Designing a minibinder against a bacterial anticodon-binding domain

The target is the anticodon-binding domain of a bacterial class I aminoacyl-tRNA synthetase. The site is a mostly helical surface with adjoining loops, mixing hydrophobic and charged side chains.

Target: MIVKTLQERAKTIREMAEGAAFYFRETIEYDPKAAEKFLTADSAPLFDSLAERLTALEGFTEAEIEKVFNSIMEETGLKLGKIAQPVRVALTGTTISPGIFETMEALGKEATLGRLKAASKHAMGPAGA

Starting binder, 72 residues: SREAEAERLEKDAERLIKEKGDDPELREMFEAMLILARAYREYRAAGGKVVPNAEDFMFRELREAVKESIAL

The two are predicted to dock like this:
């Protein structure tokens, strides 16, 4: 295991604090501007596809999650940022968080899937439609 | 309990600010640790429910930051 440097840990901690500590809360609140921008009908297929692929994972680690994102990037031609920004809002409610793969591993599979599905529903609802 | 751990981490962050807060980057981290510990305590005191994996992750990050900072 690669030991995280104090500099890297400090960045993670600052990002958690700035994101209102979403990690431990069972439910999250969406920042209205972030949700308006990123939880749109165009994003719902991404959330659904990602949830389906993550369901199939045997291990829910940062490395395995990254492979899923790499596959989506190869299939769609999208850059990581185009995928990660909507997903970050889906998972945390804001555009500020620790690294997205680290965030997903920290949440665990069940919470990650639940938040992706809720974000897809939000994106297709009255506010997102 | 996690609530007791959060209280200890809050005290640790306050101490680290006083003892090692001359370094601006360390101070920023210590202040963020204080924010997180206080937010957790307030949320749980209000009856808030948590995602266990995410709770464990946050506490691990905070514990390791305290340990590493003391070693400096």
């Amino acid at each position: 295991m690669i030991v995280k440097t104090l500099q890297e840990r400090a960045k993670t901690i600052r990002e958690m604090a700035e994101g209102a500590a979403f990690y431990f809360r069972e439910t999250i609140e969406y920042d209205p501007k972030a949700a308006e921008k990123f939880l749109t009908a165009d994003s719902a297929p991404l959330f659904d596809s990602l949830a389906e692929r993550l369901t199939a994972l045997e291990g829910f680690t940062e490395a395995e999650i990254e492979k899923v994102f790499n596959s989506i990037m190869e299939e769609t031609g999208l850059k990581l940022g185009k995928i990660a920004q909507p997903v970050r809002v889906a998972l945390t409610g804001t555009t500020i968080s620790p690294g997205i793969f680290e965030t997903m591993e920290a949440l665990g599979k069940e919470a990650t899937l639940g938040r992706l599905k809720a974000a897809s529903k939000h994106a297709m609802g009255p506010a997102g439609a | 309990s996690r609530e007791a751990e959060a209280e200890r981490l809050e005290k640790d962050a306050e101490r680290l600010i006083k003892e090692k807060g001359d370094d601006p980057e360390l101070r920023e981290m210590f202040e963020a640790m204080l924010i997180l510990a206080r937010a957790y305590r307030e949320y749980r005191a209000a009856g808030g429910k948590v995602v266990p994996n995410a709770e464990d992750f946050m506490f691990r990050e905070l514990r390791e930051a305290v340990k590493e900072s003391i070693a400096l």

All structures and binding outcomes here come from computed models of the complex, not from measurement. Each candidate is built from, and compared with, the best design so far, called the template. Substitutions are always in the binder.

In which direction do p.Ala32Trp and p.Glu68Asp move predicted binding? Ala32, in helix 2, rests against target Ile13 and Arg14; Glu68, in helix 3, touches target Leu6 and forms a salt bridge with Arg9. Neither up nor down, so the template stays. Trp32 reaches target Arg14, Ala17 and Glu18, while the shorter Asp68 loses the bridge. A gain may offset a loss.

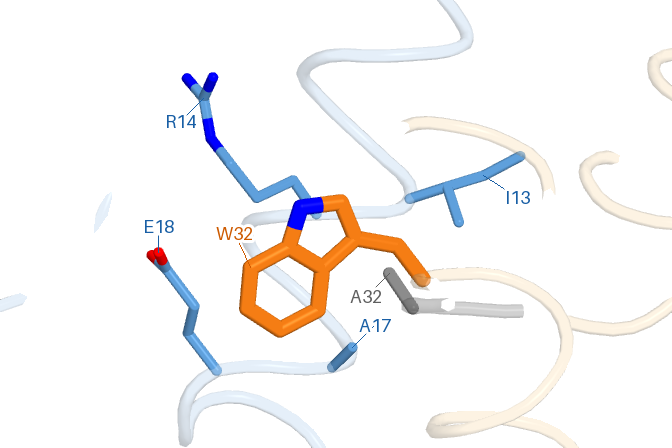
p.Ala32Trp beside target Ile13, Arg14, Ala17 and Glu18, with the old side chain gray, the new orange and target residues blue. Throughout, dashed lines are the polar contacts of just the one model drawn; the text counts only contacts that most of the models share.

Are p.Val50Glu and p.Ala65Ser an upgrade? Val50, in the binder's loop, lies against target Phe24; Ala65, in helix 3, grazes target Arg9 and Ile13. No, a large predicted downgrade. Ser65 meets Arg9, but Glu50 finds no lasting partner, and the loop loses backbone hydrogen bonds to target Phe24 and Glu26. A charge probably suits this aromatic neighbor poorly.

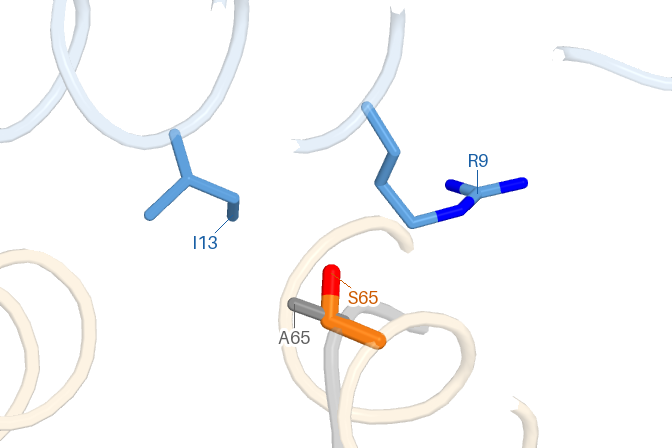
p.Ala65Ser with target Arg9 and Ile13.

Do p.Lys49Asn and p.Glu61Gln make a tighter or looser binder? Loop residue Lys49 bonds backbone to backbone with target Glu26; Glu61, in helix 3, forms salt bridges with target Lys4 and Arg9 but sits near Glu102. Neither; predicted affinity roughly matches the template's. Asn49 keeps the backbone bond and adds another to Glu26, and Gln61 hydrogen-bonds to Arg9. Those bonds and reduced repulsion may compensate for the lost bridges.

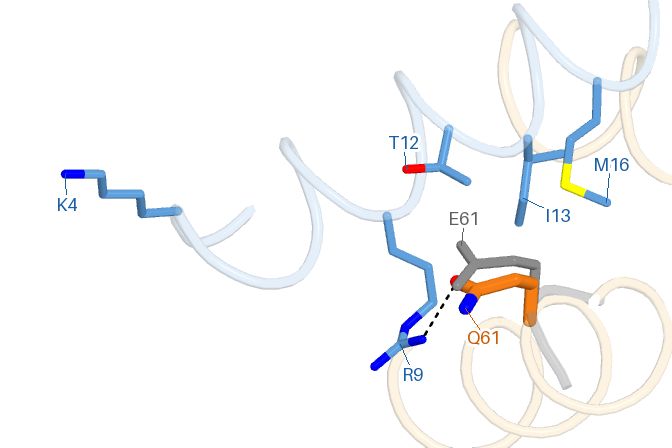
p.Glu61Gln with target Lys4, Arg9, Thr12, Ile13 and Met16.

What is expected of p.Glu61Ile with p.Ser69Lys? Glu61 holds those salt bridges, and Ser69 brushes target Leu6. Probably much diminished binding, with no reliable docking arrangement. Isoleucine cannot hydrogen-bond through its side chain as glutamine can, and lysine adds positive charge near a basic patch; either could be responsible.

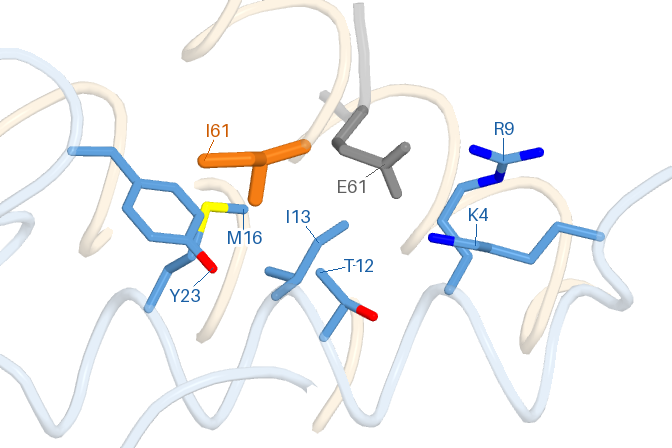
p.Glu61Ile, overlaid on the template's pose, with target Lys4, Arg9, Thr12, Ile13, Met16 and Tyr23.

Which way does binding go with p.Ile35Thr, p.Tyr40Phe and p.Glu55Asp? In helix 2, Ile35 touches target Ala17 and Tyr40 touches target Phe24; Glu55 skims target Tyr23 and Phe24. Sharply downward in the prediction. The binder's placement becomes uncertain, leaving no contacts to explain why.

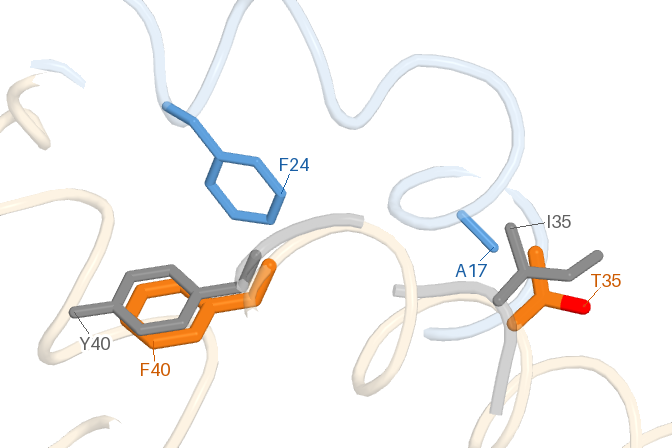
p.Ile35Thr and p.Tyr40Phe with target Ala17 and Phe24.

Do p.Asp12Ala, p.Glu64Leu and p.Ala65Gly amount to an upgrade? Asp12, in helix 1, is outside the interface, Glu64 leans on target Arg9, and Ala65 grazes it. No, more of a predicted sidegrade. Leu64 keeps the contact and Gly65 stays marginal, suggesting that position 64 needs no charge to lie along the arginine.

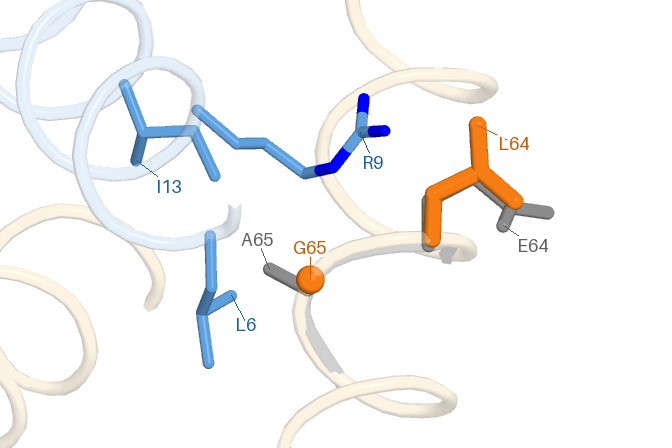
p.Ala65Gly and p.Glu64Leu with target Leu6, Arg9 and Ile13.

Is binding tighter or looser with p.Phe57Tyr and p.Glu64Leu? Phe57, in helix 3, sits against target Thr12, Met16, Glu102 and Ala106; Glu64 meets target Arg9. Tighter, by prediction, and this becomes the template. Tyr57 keeps most of the ring's contacts and hydrogen-bonds to Glu102, while Leu64 stays on Arg9. The hydroxyl plausibly suits this partly polar spot, though it is not tested alone.

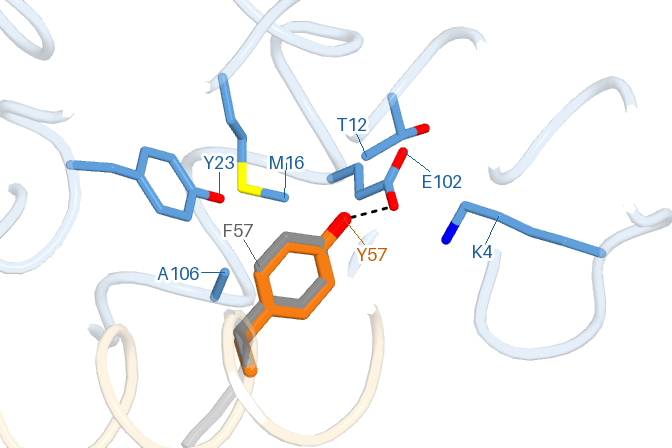
p.Phe57Tyr with target Lys4, Thr12, Met16, Tyr23, Glu102 and Ala106.

What outcome is expected from p.Ala54Met and p.Met58Gly? In helix 3, Ala54 nestles against target Tyr23 and Leu107 and bonds to the backbone of Ala106; Met58 touches target Phe24. Probably far weaker binding, and no dependable pose emerges. Methionine may crowd a snug space, while glycine removes a hydrophobic contact and may loosen the helix.

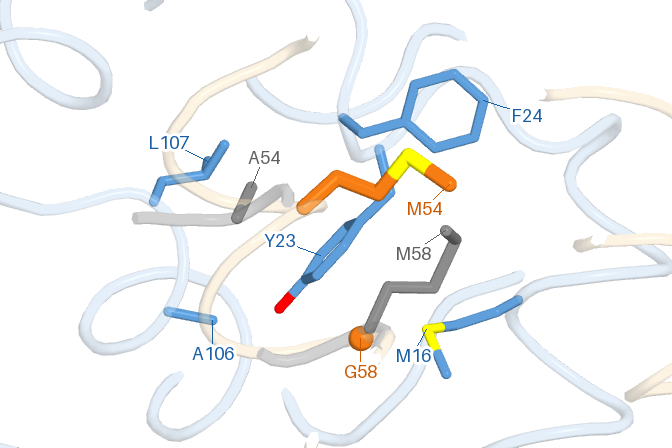
p.Ala54Met and p.Met58Gly, overlaid on the template's pose, with target Met16, Tyr23, Phe24, Ala106 and Leu107.

In which direction do p.Tyr43Ser and p.Val50Pro move binding? Tyr43, in helix 2, touches target Phe24 and Arg25, and Val50 also meets Phe24. Upward: predicted binding improves, and both are carried forward. Ser43 hydrogen-bonds to the Phe24 backbone, Pro50 keeps its contact, and binder Val51 shifts its backbone bond from Phe24 to target Tyr23. A smaller side chain and a stiffer loop may together allow a better fit.

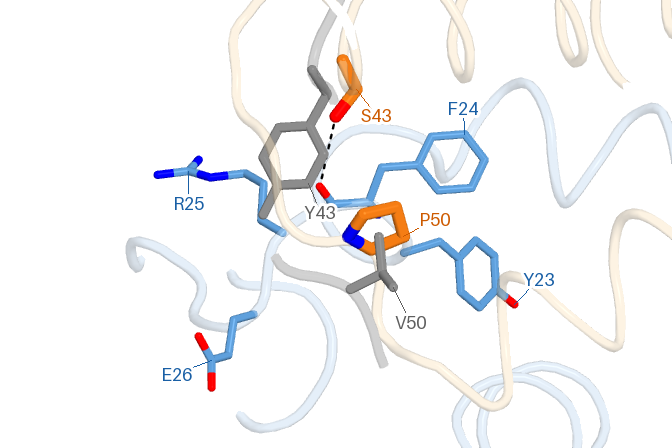
p.Val50Pro and p.Tyr43Ser with target Tyr23, Phe24, Arg25 and Glu26.

Are p.Gly48Trp and p.Asn53His an upgrade? Loop residue Gly48 hardly reaches target Phe24; Asn53, in helix 3, bonds to the target backbone at Glu105 and Ala106. No, a sidegrade in the model, so neither is kept. Trp48 gains target Arg25, but His53 retains only the Glu105 bond and binder Ser43 loses its hydrogen bond. These changes may cancel.

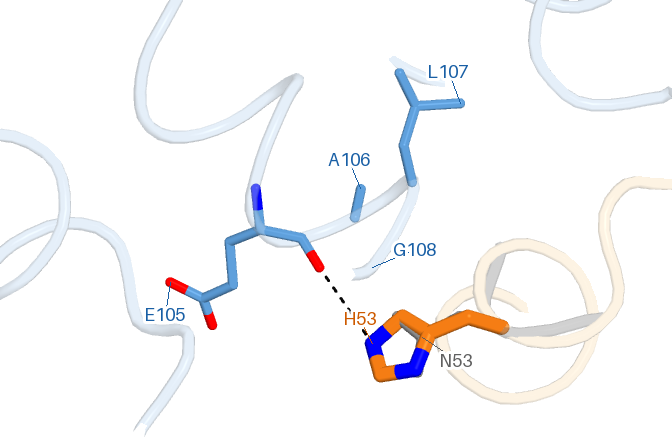
p.Asn53His with target Glu105, Ala106, Leu107 and Gly108.

Do p.Glu25Lys, p.Pro50Val and p.Tyr57Phe tighten or loosen binding? Glu25, in helix 2, hydrogen-bonds to target Gln7, Pro50 meets target Phe24, and Tyr57 now touches target Thr12, Met16, Glu105 and Ala106. Predicted binding is much looser. Lys25 loses touch with the target, Phe57 loses Glu105, and Val50 still meets Phe24. The lost polar contacts or a more flexible loop could account for it.

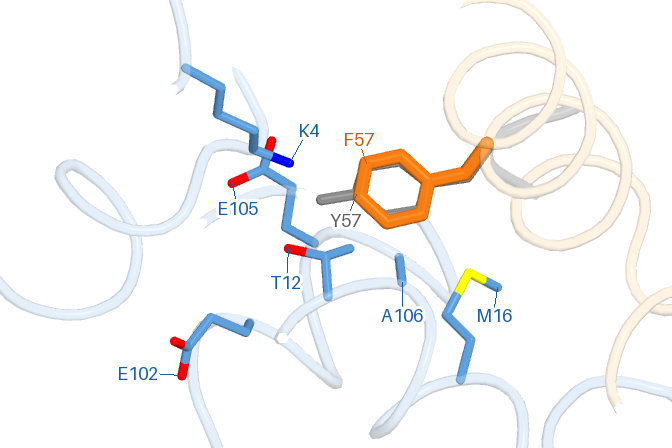
p.Tyr57Phe with target Lys4, Thr12, Met16, Glu102, Glu105 and Ala106.

What should be expected of p.Leu36Asn and p.Leu64Val? Leu36, in helix 2, covers target Met16, Ala17 and Phe24; Leu64 lies along target Arg9. Probably greatly diminished binding. Val64 keeps its contact and Asn36 bonds to the target backbone at Ile13 and Ala17, but binder residues 36, 40 and 50 all lose Phe24. Hydrogen bonds seem a poor trade for hydrophobic contact here.

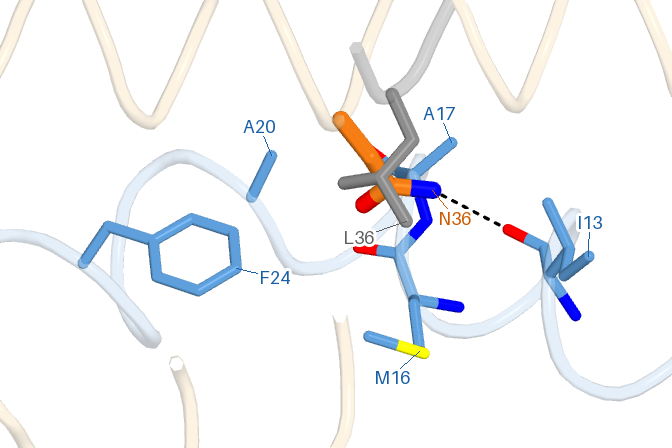
p.Leu36Asn with target Ile13, Met16, Ala17, Ala20 and Phe24.

Which way does binding move with p.Gly48Trp, p.Asn53His and p.Ala65Gly? Gly48 skims target Phe24, Asn53 bonds to target Glu105 and Ala106, and Ala65 now rests on target Arg9. Upward in the prediction, giving a new template. Trp48 spreads over target Ala21, Phe24 and Arg25, His53 keeps the Glu105 bond, and binder Met29 gains target Arg9 and Ile13. Only Gly65 separates this from the earlier Trp48 and His53 candidate. It makes little contact itself, so it may let its neighbors settle closer, although it brought no evident gain in its earlier combination.

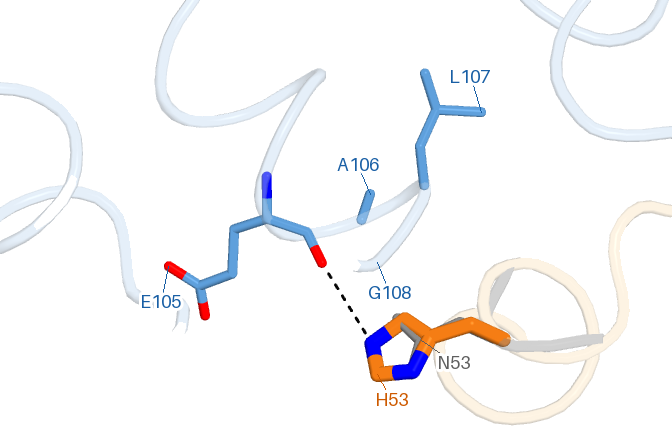
p.Asn53His in this candidate, with target Glu105, Ala106, Leu107 and Gly108.

Is p.Glu31Arg with p.Glu68Lys an upgrade? Glu31, in helix 2, brushes target Arg14, and Glu68 forms its salt bridge with target Arg9. No, a predicted downgrade. Arg31 makes no stable contact, and Lys68 only grazes target Val3. Since the earlier candidate with Asp68 tolerates losing the bridge, placing positive charges near the target's arginines is the likelier problem.

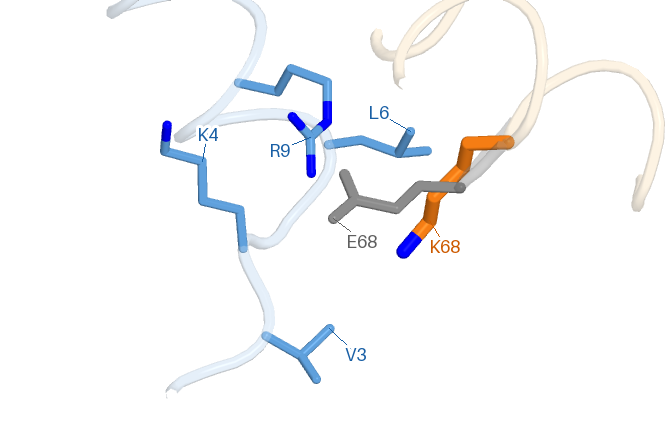
p.Glu68Lys with target Val3, Lys4, Leu6 and Arg9.

Is the candidate with p.Val51Trp, p.Tyr57Trp and p.Glu61Ile tighter or looser? Loop residue Val51 fits against target Tyr23, Leu107 and Ala111; Tyr57 touches target Met16, Glu105 and Ala106; Glu61 pairs with target Lys4 and Arg9. Far looser, as modelled. The binder shifts: Trp51 touches only Ala106, Trp57 only Met16, and Ile61 meets target Met16 and Ala17 without salt bridges. Excess bulk and lost polarity may both contribute.

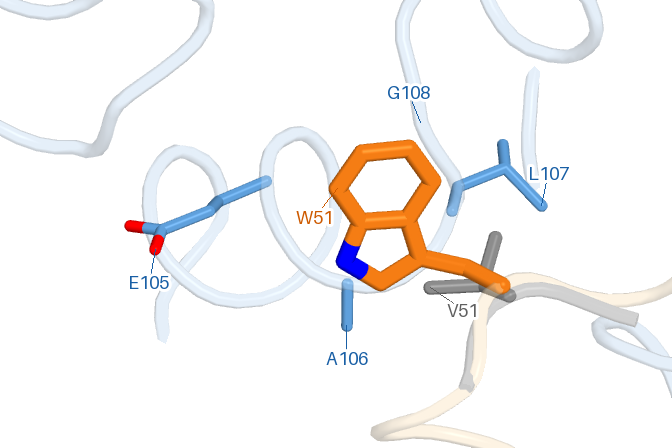
p.Val51Trp, with the template overlaid on the new pose, beside target Glu105, Ala106, Leu107 and Gly108.

What is the expected result of p.Ala54Ile and p.Leu64Asp? Ala54 touches target Tyr23 and bonds to the backbone of Ala106; Leu64 rests on target Arg9. Probably much weaker binding. Asp64 gains a salt bridge with Arg9, but Ile54, though still on Tyr23, loses the backbone bond. Together with the Met54 candidate, this suggests little room at position 54.

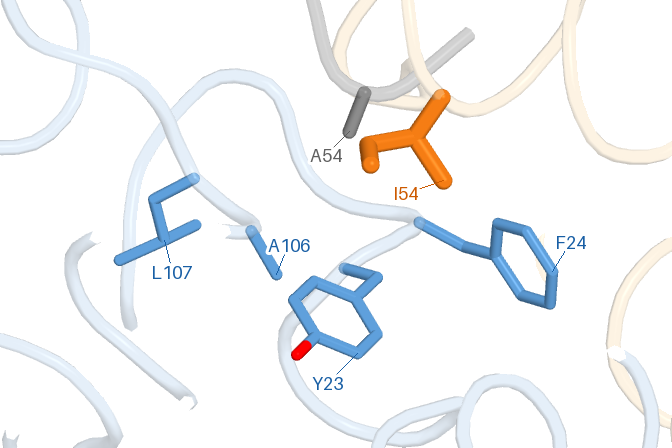
p.Ala54Ile with target Tyr23, Phe24, Ala106 and Leu107.

In which direction do p.Ser43Tyr and p.Pro50Val move binding? Ser43 and Pro50 both touch target Phe24. Steeply downward, by prediction. Tyr43 reaches target Ala20, Ala21 and Phe24, and Val50 stays on Phe24, but helix 2 loses contacts with target Leu6, Ala10 and Ile13. Added bulk may tilt the helix, reinforcing the case for serine and proline as a pair.

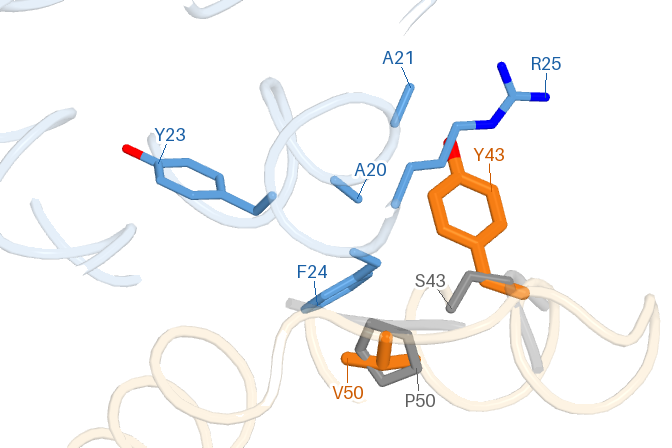
p.Ser43Tyr and p.Pro50Val with target Ala20, Ala21, Tyr23, Phe24 and Arg25.

The best design carries p.Tyr43Ser, p.Gly48Trp, p.Val50Pro, p.Asn53His, p.Phe57Tyr, p.Glu64Leu and p.Ala65Gly. It is predicted to bind far better than the starting binder, with a confidently modelled interface.

Final binder: SREAEAERLEKDAERLIKEKGDDPELREMFEAMLILARAYRESRAAGWKPVPHAEDYMFRELRLGVKESIAL

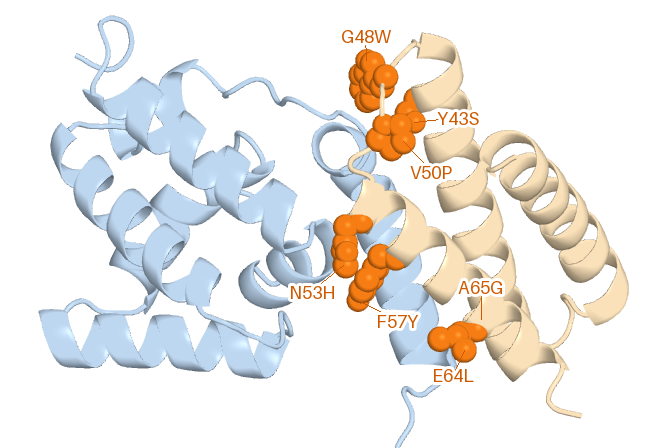
The final complex, with the target pale blue, the binder pale orange and side chains that differ from the start as orange spheres.

The predictions favor hydrophobic cover for target Ile13, Met16, Ala17 and Phe24, supplied by binder Met29, Ala32, Leu36, Tyr40, Met58 and Leu62. Around Phe24 they favor a small Ser43 with Pro50, and Trp48 alongside His53 and Gly65. Binder Lys49, Val51, His53 and Ala54 anchor the loop and the start of helix 3 to the target backbone at Glu26, Tyr23, Glu105 and Ala106, respectively. Tyrosine suits binder position 57, and target Lys4 and Arg9 are well served by an acidic or polar residue at 61, with Leu64 and Glu68 alongside.

Because substitutions come in groups, the cautions are inferences. In the binder, the predictions argue against bulk at 43, 51 and 54, a polar residue at 36, a negative charge at 50, isoleucine at 61, and positive charges facing the target's arginines.